Q: How can an antibody grip a surface where greasy side chains sit among charged ones and exposed backbone? The target is a translation elongation factor-like protein from unclassified Candidatus Altiarchaeales, and the binder is an Fv, numbered sequentially along each chain.

Target: MVEKQKVGEVFTYFAKPCVAGIKVTDGFLEIGDKILIRGHTTNFEQFIESMQIEHKPIQRAEAGQSIGVKVRERVRPHDVVYKIQANG

Starting Fv: VH: EVQLVQSGAEVKKPGASVKVSCKASGYTFTSGFMHWVRQAPGQGLEWIGGINPKYGLAYYRRKFQGRVTMTADTSTSTVYMELSSLRSEDTAVYYCARFVYILGAETWVADYWGQGTLVTVSS VL: DVQVTQSPSSLSASVGDRVTITCRSSQSLLYSNGNTYLSWYLHKPGKAPQLLIYDVSTRASGVPDRFSGSGSGTDFTLTISSLQPEDFATYYCLQGSISNWTFGQGTKVEIK

Computed backbone of the complex, before any changes:
């Protein structure tokens, strides 16, 4: 069984580098986490392969931080970001 | 130093299951992924799947979906791969490999591999 | 699925020869994040695969300078500038990020 935890919300998208601006609102995100990004026109899952704050690479982001995450598909402001975990 | 130490060789009959272990040391076990790769006699390397040990989230090549289960025990820094309904074509050397993100290079790499575990499936 | 084909399947060479192995993918390996997850491995019977090159052209720690990688898009090359006795082995390219790894079928390099 797989659980989803809301961890953030997209506030912008930088098309040229394919980076989503995500505000972490709950919990935390780390490199290698599996996320679901879902909104009106957006519905896909991916692993976080890279993550940055102010153009500097990071491995972990906490609630309250705004981060850049490279994404496989276009995202839109207000798309919701979930962390996906396996339930034991 | 990073080490991945696998369990010993196994001999199994068709229809049985095998569970191979891979014990990691020398790095933070939950900081990367563990992948499994096999090589059958006379064949190339074949990817089976991987697991994120931090969350126990596994993902499998479609060919193996339904026959393979990967688990992780963070208390012992050990990953397990179990392959069921064994066939003769499952005879192979099975390898674990860590897959880690290299900060600064901003890329993922499979840099350390286990010694391999021979699994033989024969009547 | 991404398919990866190596060429040649095998070759014979003498110590000191320049050896070139190619890896061709069915799709561009340039990911939307700007990365190309292509690596090269050396594999000898009875031993674990050994990482030689990652990210197309970056040598792994401890790998001699005679090994180099190049390429972009769908075409990639591993070059051994001066073959040594310890270099006879089977070489594999690997494409893939966190999931969906694909190995080439391998290139066996034999000493004449």
């Amino acid at each position: 069984m797989v659980e989803k935890q809301k961890v953030g919300e997209v506030f912008t998208y930088f098309a040229k580098p394919c980076v989503a601006g995500i505000k972490v609102t709950d919990g935390f995100l780390e490199i290698g986490d599996k996320i679901l990004i879902r909104g009106h026109t957006t519905n896909f899952e991916q692993f976080i392969e890279s993550m940055q704050i102010e153009h500097k690479p990071i491995q972990r982001a906490e609630a309250g931080q705004s981060i850049g995450v490279k994404v496989r598909e276009r995202v839109r402001p207000h798309d919701v970001v979930y962390k996906i975990q396996a339930n034991g | 130093e990073v080490q991945l130490v696998q369990s010993g060789a196994e001999v199994k009959k068709p229809g049985a299951s095998v569970k191979v272990s891979c014990k990691a040391s020398g790095y933070t076990f939950t900081s990367g992924f563990m992948h499994w790769v096999r090589q059958a006699p006379g064949q190339g390397l074949e990817w089976i799947g991987g697991i994120n040990p931090k969350y126990g989230l596994a993902y499998y090549r479609r060919k193996f979906q339904g026959r393979v289960t990967m688990t992780a025990d963070t208390s012992t820094s050990t990953v397990y791969m179990e392959l069921s309904s064994l066939r003769s074509e499952d005879t192979a050397v099975y390898y674990c490999a860590r897959f880690v993100y290299i900060l600064g290079a901003e890329t993922w790499v499979a840099d350390y591999w286990g010694q391999g575990t021979l699994v033989t499936v024969s009547s | 699925d991404v398919q990866v084909t190596q060429s040649p399947s095998s070759l014979s060479a003498s110590v000191g020869d320049r050896v070139t192995i190619t890896c061709r993918s069915s799709q561009s390996l340039l990911y939307s994040n700007g990365n190309t997850y292509l690596s090269w491995y050396l594999h000898k019977p009875g031993k674990a695969p050994q990482l030689l090159i990652y990210d197309v052209s970056t040598r792994a720690s401890g790998v001699p300078d005679r090994f180099s990688g190049s390429g972009s898009g769908t075409d990639f090359t591993l070059t051994i500038s001066s073959l040594q006795p310890e270099d006879f082995a089977t070489y594999y390219c690997l494409q893939g990020s966190i999931s969906n790894w694909t190995f080439g079928q391998g290139t066996k390099v034999e000493i004449k």

A: It has to cover the hydrophobic groups while giving the polar ones partners. Every structure and outcome here is computed, not measured. Initially, VH Phe33, VH Tyr59 and VL Ile98 surround target Phe47. VH Trp108 covers target Ile31 and Gly32, VH Lys54 pairs with target Glu30, and several VL residues hydrogen-bond to target Glu49.

Q: Do VH Tyr59 to Trp, VH Tyr101 to Ile and VL Asn35 to Gln together improve affinity?

A: No, predicted affinity is poorer. The tyrosines rest on target Phe47 and Ile31 respectively, while the asparagine grazes target Lys70. The variant cannot be placed reliably, and no single mutation can be blamed.

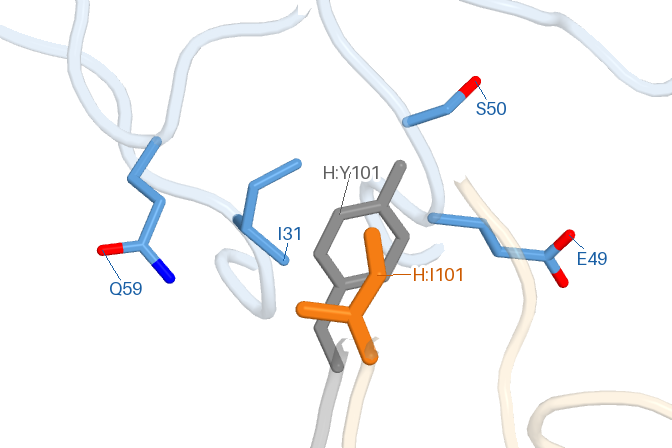
VH Tyr101 to Ile, with the old side chain gray, the new one orange, and target Ile31, Glu49, Ser50 and Gln59 blue. Only one of the repeated predictions is pictured each time, with dashes for its possible hydrogen bonds; only those that persist from model to model count as bonds in the text.

Q: How does VH Trp108 to His rate?

A: Most likely harmful, by prediction. Tryptophan spans target Ile31, Gly32 and Glu49 and hydrogen-bonds to the Glu49 backbone. Histidine's placement is uncertain, but its smaller ring probably cannot do both jobs.

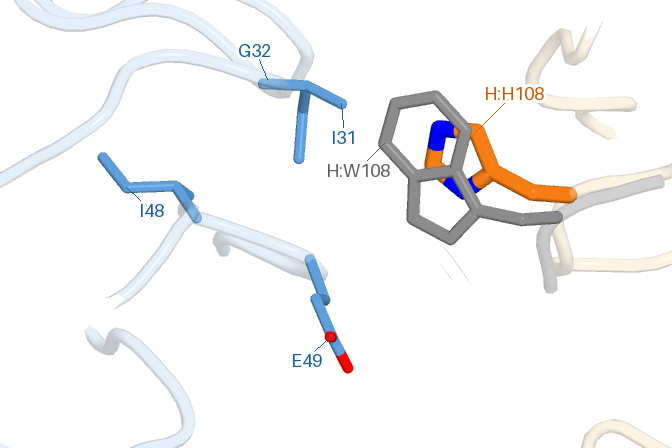
VH Trp108 to His, overlaid on the earlier pose, with target Ile31, Gly32 and Glu49.

Q: Gain, loss or no change from VH Ala105 to Ser?

A: A predicted gain, making this the incumbent, the best design so far. Neither residue touches the target steadily. Elsewhere, VL Ser99 gains contact with target Phe47, and VL Ser97 loses its hydrogen bond to target Glu49, so the effect may be indirect.

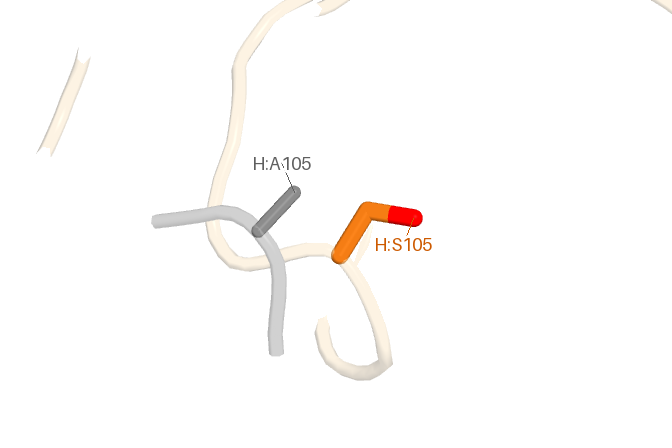
VH Ala105 to Ser, with no target residue close enough to draw.

Q: Does VL Ile98 to Val give better affinity than the incumbent has?

A: No, computed affinity is poorer. Both residues lie against target Phe47 and Glu49, but a backbone hydrogen bond to Glu49 disappears. That may reflect how the loop sits in this particular design, since valine has the same backbone groups.

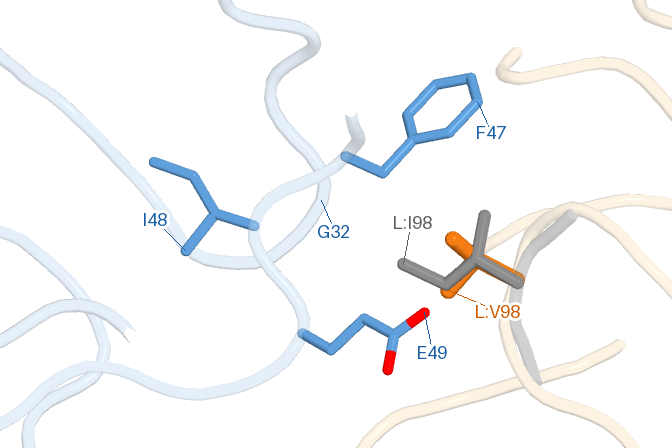
VL Ile98 to Val beside target Phe47 and Glu49.

Q: How would you rate VH Tyr55 to Lys, VH Tyr59 to Lys and VL Asn35 to Tyr?

A: Probably harmful to modelled binding. VH Tyr55 hydrogen-bonds to target Asp33 and touches Lys83 and Gln85, VH Tyr59 meets target Phe47, and VL Asn35 has no steady partner. The new contacts are unresolved, though losing the tyrosine beside Phe47 may contribute.

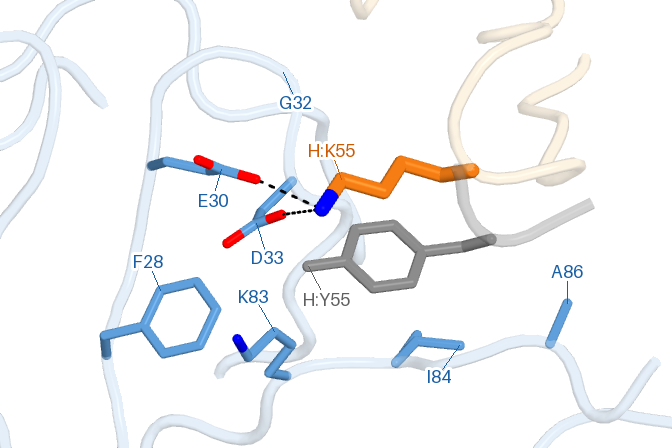
VH Tyr55 to Lys near target Glu30, Asp33 and Lys83.

Q: Gain, loss or no change from VH Leu57 to Phe with VL Ser99 to Leu?

A: A large predicted loss. VH Leu57 lies against target Lys34, Gln85 and Ala86, and VL Ser99 against target Phe47. Both replacements add bulk, so crowding is possible, but there is no dependable pose to show where.

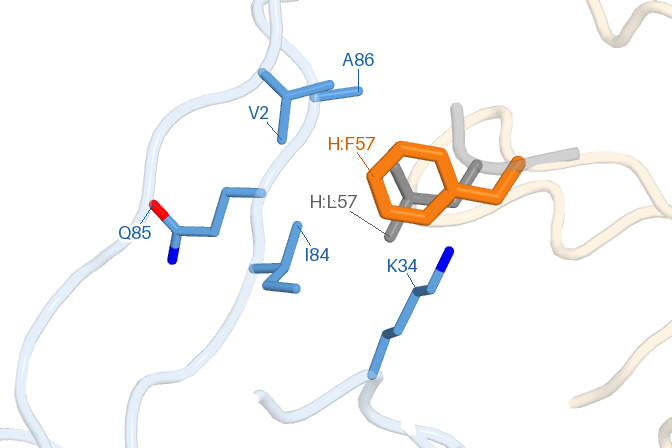
VH Leu57 to Phe near target Lys34, Gln85 and Ala86.

Q: Is affinity better with VH Tyr101 to Ala and VH Leu103 to Tyr?

A: No, it is predicted to be far poorer. The original residues touch target Ile31 and Gln59 respectively. The new arrangement is uncertain; alanine may leave Ile31 uncovered, or the added ring may fit badly.

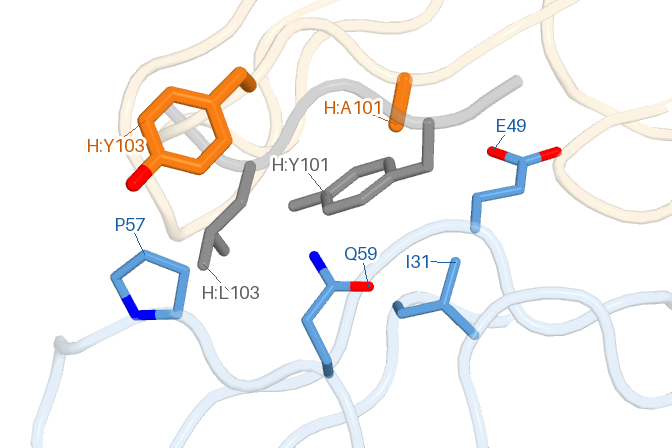
VH Tyr101 to Ala and Leu103 to Tyr, with target Ile31, Pro57 and Gln59.

Q: What is the verdict on VH Tyr55 to Asn, VH Leu57 to Phe and VL Ser97 to Pro?

A: Likely harmful, the predictions say. In the incumbent, the VH pair contacts the target around Asp33, Lys34 and Gln85, while VL Ser97 only brushes target Glu49. Proline could distort its loop, but without a trustworthy pose the cause stays open.

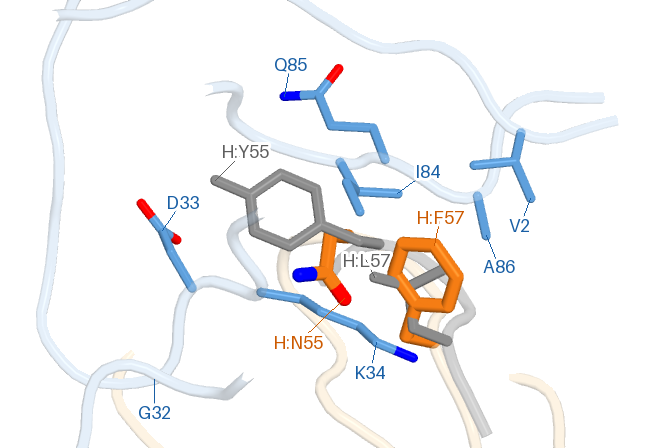
VH Tyr55 to Asn and Leu57 to Phe, with target Asp33, Lys34 and Gln85.

Q: Gain, loss or no change from VH Pro53 to Val?

A: A computed loss. The proline has no steady target contact and the variant has no clear placement, so contacts do not explain it. Proline's rigidity may help shape this binding loop.

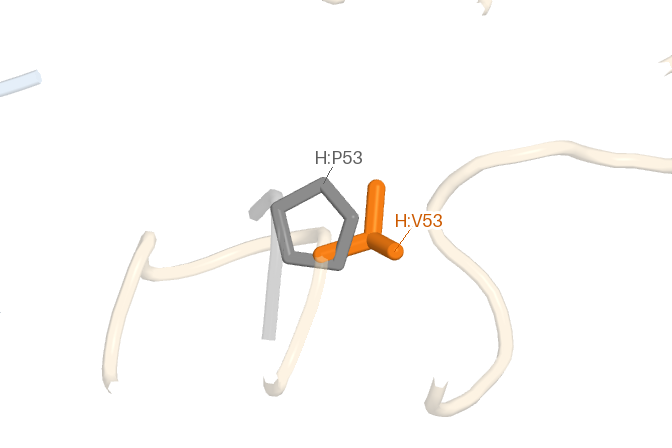
VH Pro53 to Val, with no target residue within drawing range.

Q: Do VH Phe33 to Trp and VH Tyr101 to Leu raise affinity?

A: No, expected affinity is far poorer. The phenylalanine meets target Gly32 and Phe47, and the tyrosine meets target Ile31; their replacements cannot be located confidently. Each round replacing VH Tyr101 so far loses, although none isolates it.

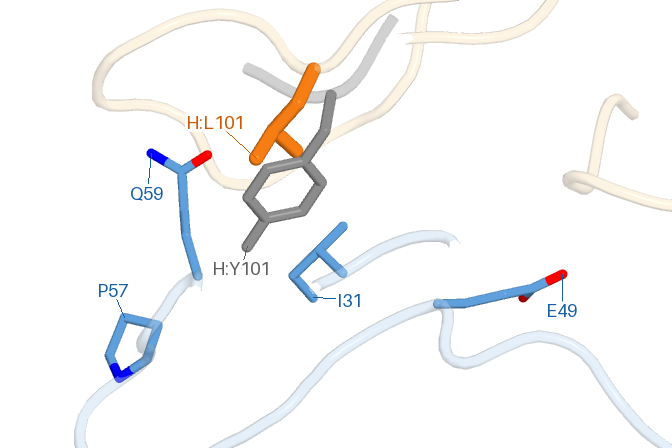
VH Tyr101 to Leu, overlaid on the earlier pose, with target Ile31, Glu49 and Pro57.

Q: How does VH Asn52 to Gln rate?

A: Most likely beneficial to predicted binding, and it joins VH Ser105 in the incumbent. Asparagine, hydrogen-bonded to target Gly32 at the start, only grazes it going into this round. Glutamine bonds to that backbone, plausibly because its extra methylene lets the amide reach.

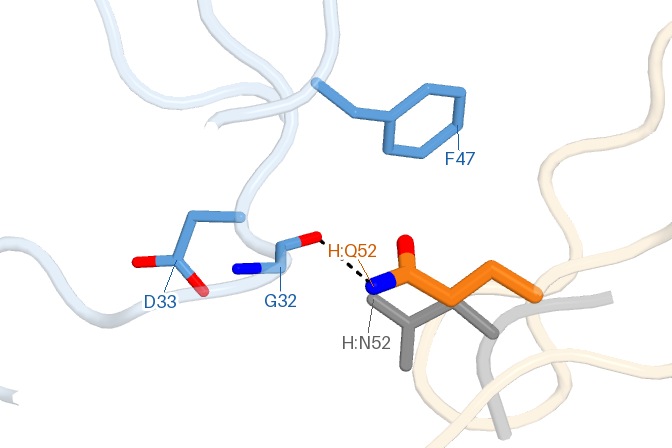
VH Asn52 to Gln beside target Gly32, Asp33 and Phe47.

Q: Gain, loss or no change from VH Tyr55 to His, VH Tyr101 to Arg and VL Ile98 to Trp?

A: A large modelled loss. The tyrosines touch target Gln85 and Ile31 respectively, and the isoleucine touches target Phe47 and Glu49. No reliable pose emerges. Charge beside Ile31 or bulk beside Phe47 could be responsible.

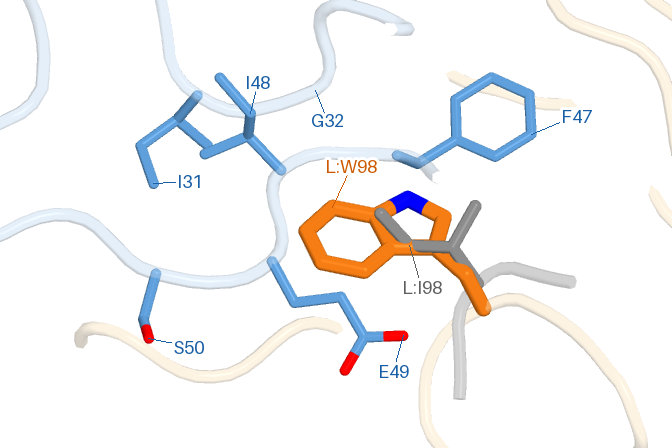
VL Ile98 to Trp, overlaid on the earlier pose, with target Phe47 and Glu49.

Q: Do VH Tyr55 to Gln and VL Ile98 to Val improve on the incumbent's affinity?

A: Yes, predicted affinity is better, and both are kept. Tyrosine rests on target Gln85, whereas glutamine only skims Ile84, Gln85 and Ala86. Valine keeps the contacts with target Phe47 and Glu49.

Elsewhere, VH Leu57 trades target Ala86 for Phe47, and VH Leu103 gains target Pro57 and Ile58, while VH Trp108 loses target Gly32 and VL Ser32 loses target Pro17. Since valine alone loses in an earlier design, the gain may depend on the glutamines at VH 55 or 52 and this repacking.

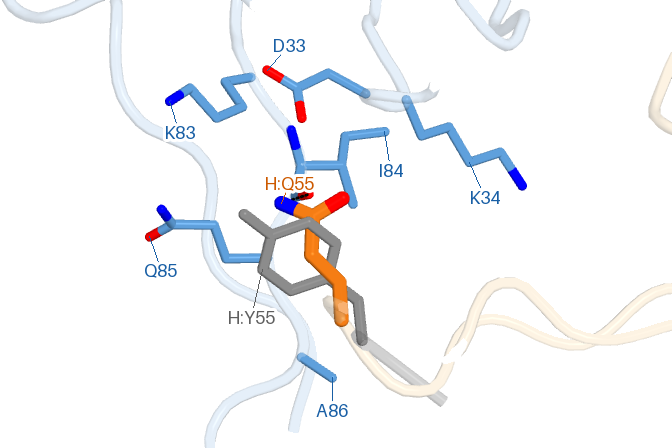
VH Tyr55 to Gln near target Ile84, Gln85 and Ala86.

Q: How would you rate Leu57 to Phe, Gly104 to Ser and Glu106 to Met, all in VH?

A: Probably beneficial, as modelled, and all three enter the incumbent. Phenylalanine keeps leucine's contacts with target Lys34 and Phe47 and adds Ile84, Gln85 and Ala86. Methionine, like glutamate, touches target Pro57 and may suit its nonpolar ring better. VH 104 has no steady contact either way. Credit cannot be divided, and the same phenylalanine appears in two losing rounds.

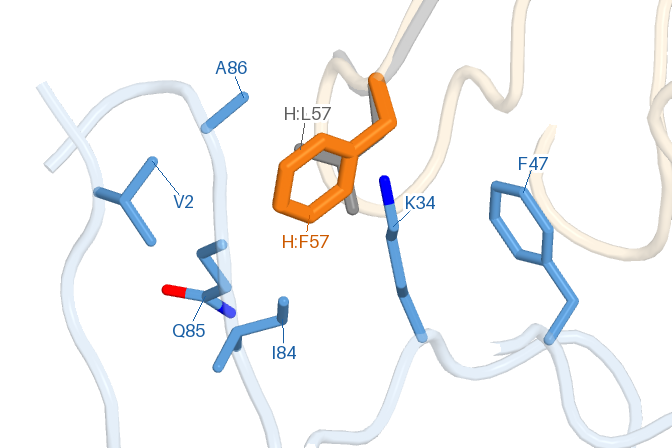
VH Leu57 to Phe among target Lys34, Phe47, Ile84, Gln85 and Ala86.

Q: Gain, loss or no change from VH Phe99 to Tyr?

A: Essentially no predicted change, so the incumbent stays. Neither ring contacts the target steadily. VH Gln55 gains a hydrogen bond to the backbone of target Ala86, without evident benefit.

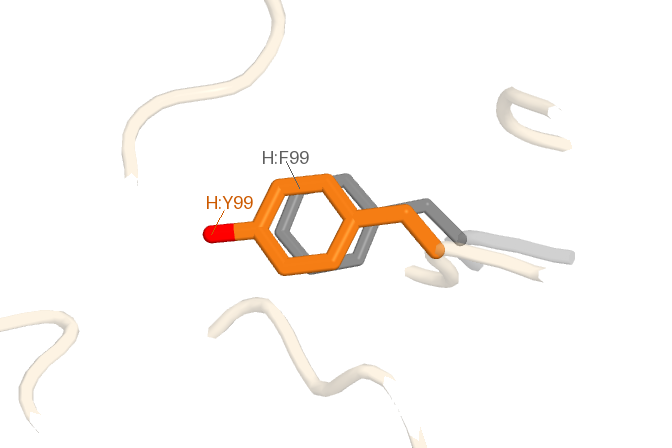
VH Phe99 to Tyr, with no target residue near enough to show.

Q: Which design is best overall?

A: The one carrying VH Gln52, Gln55, Phe57, Ser104, Ser105 and Met106, plus VL Val98. It is predicted to bind far better than the start, with a confidently modelled interface.

Its sequence: VH: EVQLVQSGAEVKKPGASVKVSCKASGYTFTSGFMHWVRQAPGQGLEWIGGIQPKQGFAYYRRKFQGRVTMTADTSTSTVYMELSSLRSEDTAVYYCARFVYILSSMTWVADYWGQGTLVTVSS VL: DVQVTQSPSSLSASVGDRVTITCRSSQSLLYSNGNTYLSWYLHKPGKAPQLLIYDVSTRASGVPDRFSGSGSGTDFTLTISSLQPEDFATYYCLQGSVSNWTFGQGTKVEIK

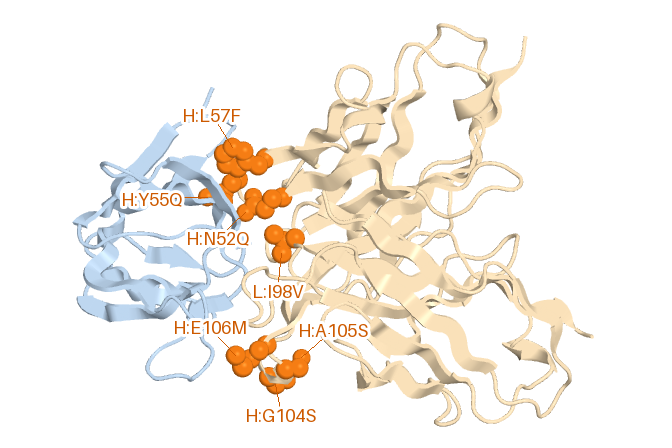
The final complex, with the target pale blue, the binder pale orange and side chains that differ from the start as orange spheres.

Q: What does this target want from a binder?

A: The predictions favor hydrophobic cover edged with hydrogen bonds. Target Phe47 takes aromatics at VH 33, 57 and 59, with compact residues at VL 98 and 99. Target Ile31 takes the broad rings of VH Tyr101 and Trp108, and target Pro57 the nonpolar VH Leu103 and Met106.

On the polar side, glutamines at VH 52 and 55 reach the target backbone at Gly32 and Ile84, and VH Lys54 pairs with target Glu30 and Asp33. Target Glu49 hydrogen-bonds with VH Trp108, VL Asn35 and the VL Val98 backbone.

The predictions discourage shrinking VH Trp108 or giving up VH Pro53. On the weaker evidence of combined mutations, they also disfavor replacing VH Tyr59 or Tyr101, or adding bulk at VL 98 and 99.